Substitutions in a minibinder against 3-hydroxydecanoyl-[acyl-carrier-protein] dehydratase

The target is 3-hydroxydecanoyl-[acyl-carrier-protein] dehydratase from Pseudomonas putida.

Target sequence: MTKQHAFTREDLLRCSRGELFGPGNAQLPAPNMLMVDRITHISEEGGKYGKGELVAELDINPDLWFFACHFEGDPVMPGCLGLDAMWQLVGFFLGWQGLPGRGRALGSGEVKFFGQVLPEAKKVTYNIHIKRVLKGKLNMAIADGSVSVDGREIYTAEGLRVGVFTSTDNF

Starting binder sequence: GRRDRDRQEEIGLKVEIFGFRLPNGRVIITVIIELTATVRERGRERRQVRPFLFVYEVPNERAAYFALGFSFYYVERVGEALVRQ

Predicted starting complex, target first:
Amino acid sequence: MTKQHAFTREDLLRCSRGELFGPGNAQLPAPNMLMVDRITHISEEGGKYGKGELVAELDINPDLWFFACHFEGDPVMPGCLGLDAMWQLVGFFLGWQGLPGRGRALGSGEVKFFGQVLPEAKKVTYNIHIKRVLKGKLNMAIADGSVSVDGREIYTAEGLRVGVFTSTDNF
Amino acid sequence: GRRDRDRQEEIGLKVEIFGFRLPNGRVIITVIIELTATVRERGRERRQVRPFLFVYEVPNERAAYFALGFSFYYVERVGEALVRQ
Repeated sequence: MTKQHAFTREDLLRCSRGELFGPGNAQLPAPNMLMVDRITHISEEGGKYGKGELVAELDINPDLWFFACHFEGDPVMPGCLGLDAMWQLVGFFLGWQGLPGRGRALGSGEVKFFGQVLPEAKKVTYNIHIKRVLKGKLNMAIADGSVSVDGREIYTAEGLRVGVFTSTDNF
Repeated sequence: GRRDRDRQEEIGLKVEIFGFRLPNGRVIITVIIELTATVRERGRERRQVRPFLFVYEVPNERAAYFALGFSFYYVERVGEALVRQ
């Protein structure tokens, strides 16, 4: 069966409702925590390691919820939302690969923040490079990532780790 | 904040997240963050490293999500203060 290699916002909303990969499997957060508007490219063989990649986008405008509260008079997208978006995408990749279970961020190596997303921006772009997918008792991915705003890189991430878990047992 | 042409500020994080559910349905979440605050100016570099450990016992996974967000927000604020002085 041929896998889908691009996903619209409607597809991601289906994922947020458990309707894309099925119940009990990887699920994006719902709005307003969903930090991705579309995946423009996803593959099993791309990226800098040849082990998979994602390219995704978030449209920016001044009316996004976080600009109103973070901070009044000094609006800026919180850096942690960009980090979470990268984890969301690595989790999506695991579900897209057909691995069962719900996604959970496990950690990261070095994540660097050296720029900001301001209300005047138009678009954030996420790039994820899958380094390794581990399959066994724990299914997980290790990936690097980056966040760019209007063509300028602002965050880099090494060693993003996300697992998928089928168990309802104790964590 | 705003960056001067001859001054570069950078905040780095390394993160470990560990959680488990207690028999009573409550959740323990542990967040370990190593913050690196780096300033580069006129060929000189100042780099400061700070470890953080957050351990929460919360009623459920939804509350764990908010606790995780608070941890990142708090550490980001410390990083900003360090790069500014």

All structures here are predicted by computer, and each outcome is calculated from the modelled interface rather than measured.

Round 1 makes the substitution K14N in the first strand of the starting binder, which serves as the baseline. Predicted affinity is lower. K14 lies against the target's G109 and E110, whereas asparagine reaches only G109. A long, positively charged side chain probably suits the acidic E110 better than a short, neutral one. K14 stays.

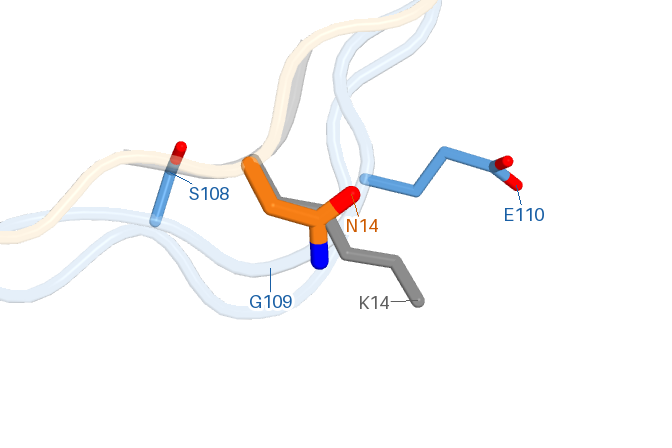
K14N, with the old side chain in gray, the new one in orange and target residues S108, G109 and E110 in blue. Only one of the repeated predictions is pictured each time, with dashes for its possible hydrogen bonds; the text counts only contacts that most of the models share.

Round 2 tries I17A on the same strand, and the modelled interaction gets much weaker. I17 nestles against the target's W87, A105 and L106 and forms a backbone hydrogen bond with L106. With alanine, the binder cannot be placed reliably. A methyl group is likely too small to cover this hydrophobic patch, so I17 is kept.

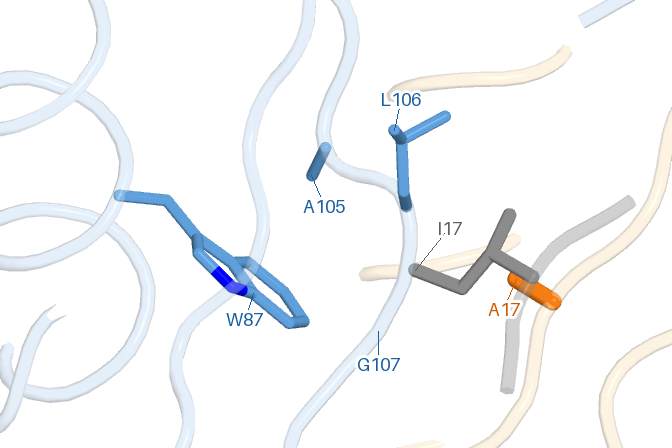
I17A beside target residues W87, A105, L106 and G107.

In round 3, E61L in the binder's first helix is computed to be strongly unfavorable. E61 forms a salt bridge with the target's R104, while the leucine variant has no dependable bound arrangement. Leucine presumably gives up the charge pairing without supplying anything in its place. The baseline is unchanged.

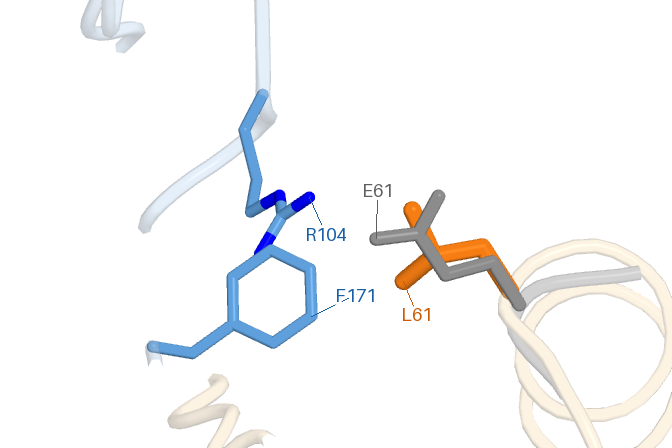
E61L, overlaid on the baseline's pose, with target residues R104 and F171.

Round 4 introduces V15Y in the first strand and gives a far poorer predicted binder. V15 touches the target's W87 and G107, and its backbone pairs with S108. The variant's position on the target is uncertain. Tyrosine may be too bulky to fit while the backbones remain paired. Valine is retained.

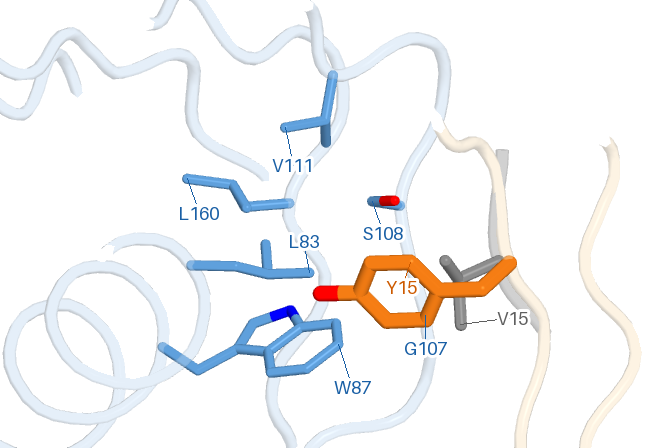
V15Y, overlaid on the baseline's pose, among target residues including W87, G107 and S108.

E10Y, in round 5, is predicted to impair binding severely. In the first strand, E10 rests on the target's K112 and forms a salt bridge with it. No convincing complex emerges with tyrosine, which suggests that a neutral ring is a poor replacement for an acid beside this lysine. E10 remains.

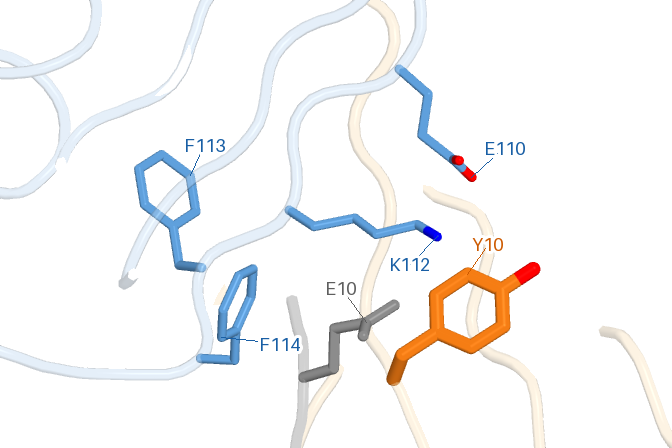
E10Y with target residues E110, K112, F113 and F114.

Round 6 tests E16Y further along the strand, and predicted affinity is lower. The substitution removes the acid that pairs with the target's R161 and leaves the binding mode in doubt. Loss of that salt bridge is a plausible cause. The variant is dropped.

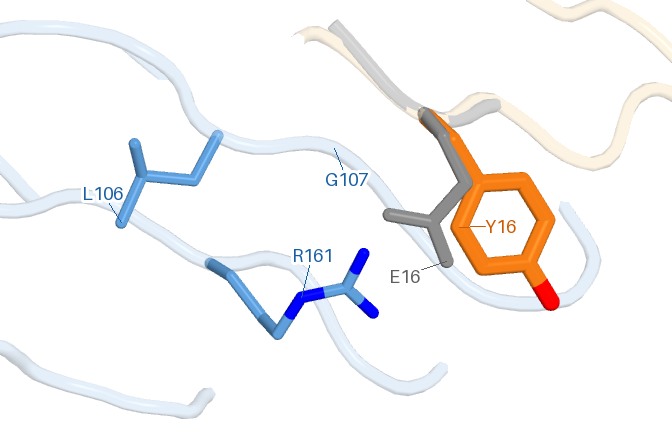
E16Y near target residues L106, G107 and R161.

With K14Y in round 7, the modelled interaction gets far weaker. Lysine's contacts with the target's G109 and E110 give way to a complex too uncertain to interpret. Since asparagine also falls short, charge or flexibility may matter here more than size alone. The baseline keeps K14.

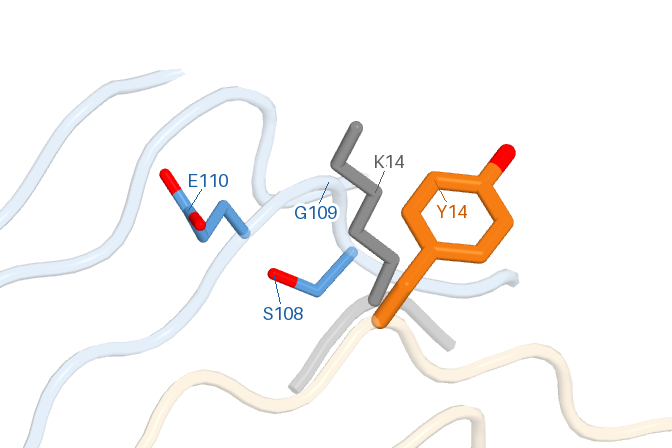
K14Y opposite target residues S108, G109 and E110.

Round 8 places E61F in the helix, and predicted affinity is about the same. The salt bridge to the target's R104 is gone, but the ring lies against R104, T168 and F171. This broader packing seems to compensate in a way that leucine does not. With no clear gain, E61 stays.

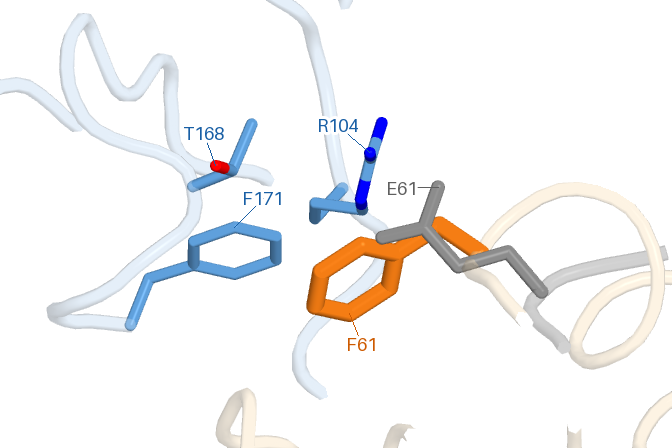
E61F with target residues R104, T168 and F171.

In round 9, K14L is computed to be highly unfavorable. Where lysine sits against the target's G109 and E110, leucine yields no trustworthy placement. A hydrophobic side chain apparently cannot stand in for a positive one beside E110, and the substitution is discarded.

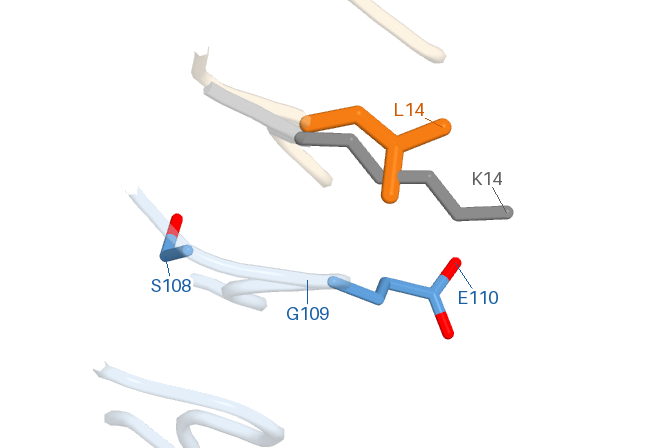
K14L beside target residues S108, G109 and E110.

Round 10 makes R3I, in a loop near the binder's N terminus, and produces a better predicted binder. Neither arginine nor isoleucine contacts the target consistently. Elsewhere, the binder's I17 loses its packing against the target's W87, as does Y65 against the target's M33. The contacts do not explain the gain. R3I enters the baseline.

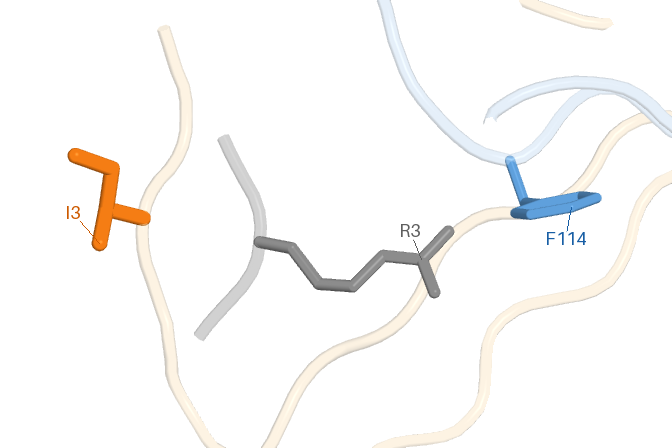
R3I with target residue F114.

Round 11 applies K14L to the baseline that now carries R3I. Predicted affinity is again much lower. Lysine's packing against the target's G109 and E110 is replaced by an unresolved binding mode, so the loop change does not seem to relax the preference at position 14. Lysine is kept.

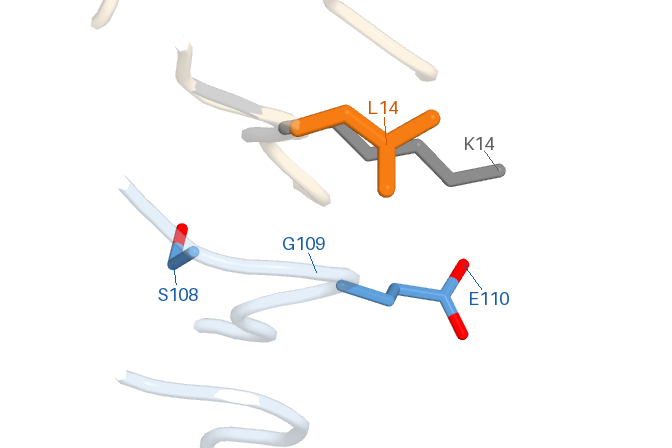
K14L in the R3I background, with target residues S108, G109 and E110.

G12T, in round 12, is predicted to improve binding. In the first strand, G12 only grazes the target's V111 and K112, whereas threonine settles against E110 and K112. In the binder's helix, Y65 gains a hydrogen bond to the target's D84, and E76 gains contact with its P78. Beyond adding surface, threonine favors strand geometry and may steady the backbone pairing. G12T is carried forward.

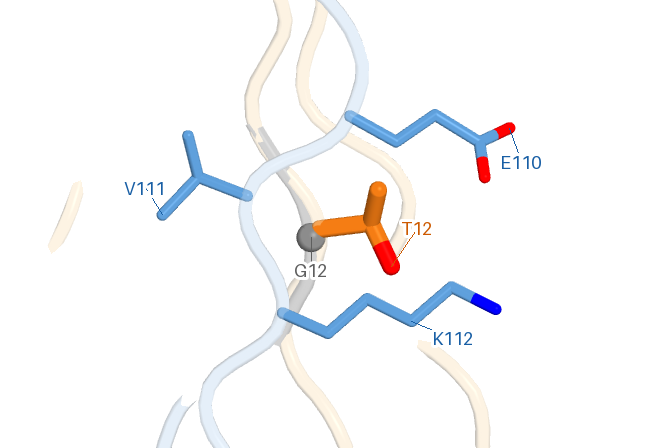
G12T across from target residues E110, V111 and K112.

Round 13 tries Y73F in the helix, leaving the modelled interaction about as strong as before. Tyrosine contacts the target's H70 and C80, while phenylalanine contacts P78, C80 and L81. Removing the hydroxyl appears to trade one set of neighbors for another of similar value. Y73 remains in the baseline.

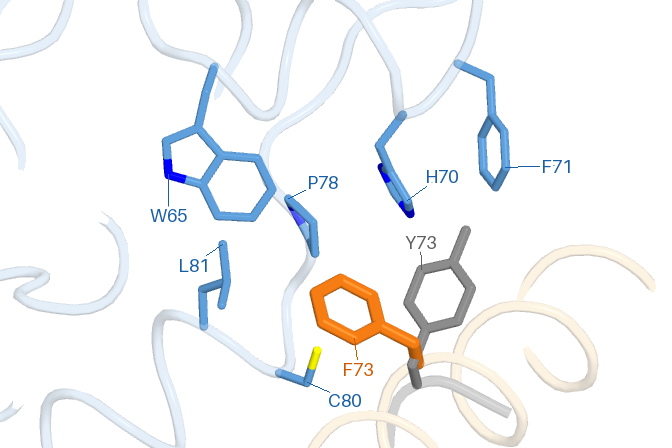
Y73F among target residues including H70, P78, C80 and L81.

Round 14 introduces E9L early in the first strand, and the result is a poorer predicted binder. Either residue merely brushes the target's F113 and F114, and the differences lie elsewhere. The binder's L13, R21 and L68 gain contacts with the target's V111, D169 and W87, respectively. However, G19 and Y65 lose their hydrogen bonds to the target's F171 and D84, and F72 leaves its W87. The losses may outweigh the gains, though their link to position 9 is unclear. E9 stays.

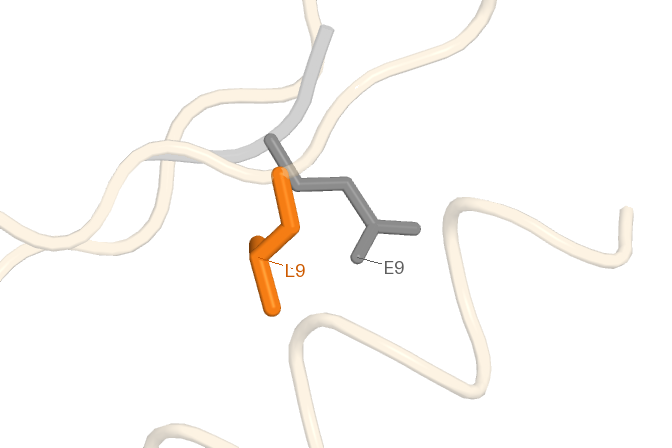
E9L, with no target residue near enough to be drawn.

In round 15, G69I in the helix is computed to be favorable. Glycine has no lasting contact with the target, but isoleucine reaches M33 and D84. The binder's Y65 now packs against those same residues, and I17 returns to the target's W87, although E76 loses touch with its P78. Isoleucine probably fills a gap, and replacing glycine may also stabilize the helix. G69I joins the baseline.

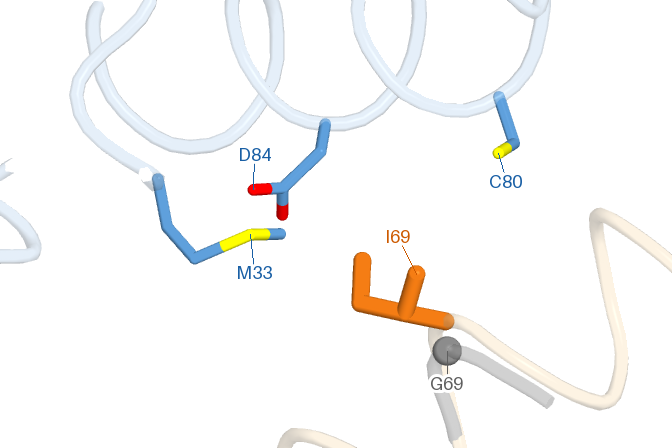
G69I with target residues M33, C80 and D84.

Round 16 makes F72L, one helical turn further on, and predicted affinity is higher. Phenylalanine rests only on the target's W87, while leucine keeps that contact and adds L83. The smaller, branched side chain may fit this hydrophobic surface better than a flat ring. F72L is adopted.

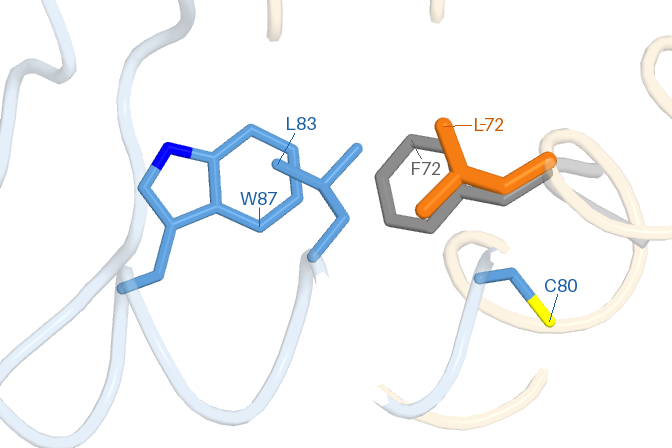
F72L beside target residues C80, L83 and W87.

With R21N in round 17, predicted binding is essentially unchanged. R21, in the first strand, contacts the target's T168 and N170 but sits near the similarly charged R104. Asparagine keeps those contacts, removes the charge conflict and adds a hydrogen bond to the target's D169 backbone. The binder's R77 also gains one to the target's H70. The contacts leave the lack of benefit unexplained, and R21 is retained.

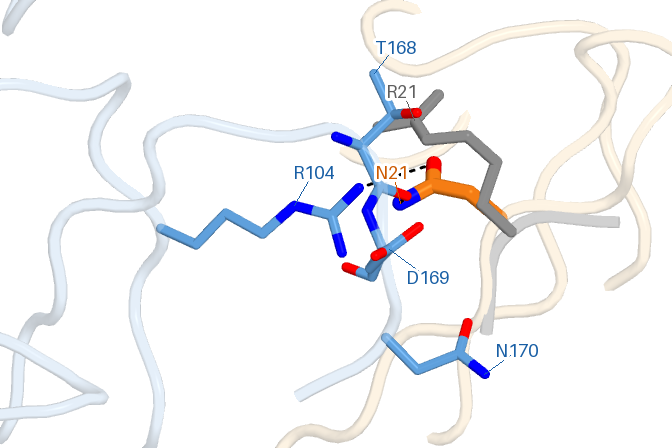
R21N with target residues R104, T168, D169 and N170.

The best design overall carries R3I, G12T, G69I and F72L. It is a far better predicted binder than the starting design, and its interface is modelled with confidence.

Final binder sequence: GRIDRDRQEEITLKVEIFGFRLPNGRVIITVIIELTATVRERGRERRQVRPFLFVYEVPNERAAYFALIFSLYYVERVGEALVRQ

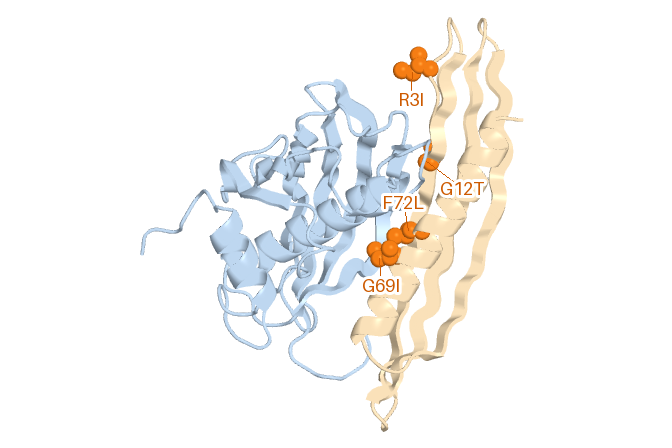
The final complex, with the target in pale blue, the binder in pale orange and the side chains that differ from the start as orange spheres.

The predictions favor a binder whose first strand pairs with the target's backbone, joining I11, L13, V15 and I17 to the target's F113, V111, S108 and L106. Near the target's W87, they favor a compact hydrophobic residue at binder position 15 and a substantial one at 17. They also favor threonine over glycine at 12, and complementary charges along the strand, with E10, K14 and E16 facing the target's K112, E110 and R161.

On the binder's helix, the predictions favor aliphatic side chains, with I69 against the target's M33 and D84 and L72 against its L83 and W87. Y65 adds a hydrogen bond to the target's D84. Position 73 accepts tyrosine or phenylalanine, and position 61 accepts glutamate or phenylalanine. Outside the main contacts, I3 and E9 are preferred for reasons that remain unclear.

The changes predicted to do harm are shrinking I17 to alanine, enlarging V15 to tyrosine, replacing E10 or E16 with tyrosine, exchanging K14 for asparagine, tyrosine or leucine, and placing leucine at 9 or 61.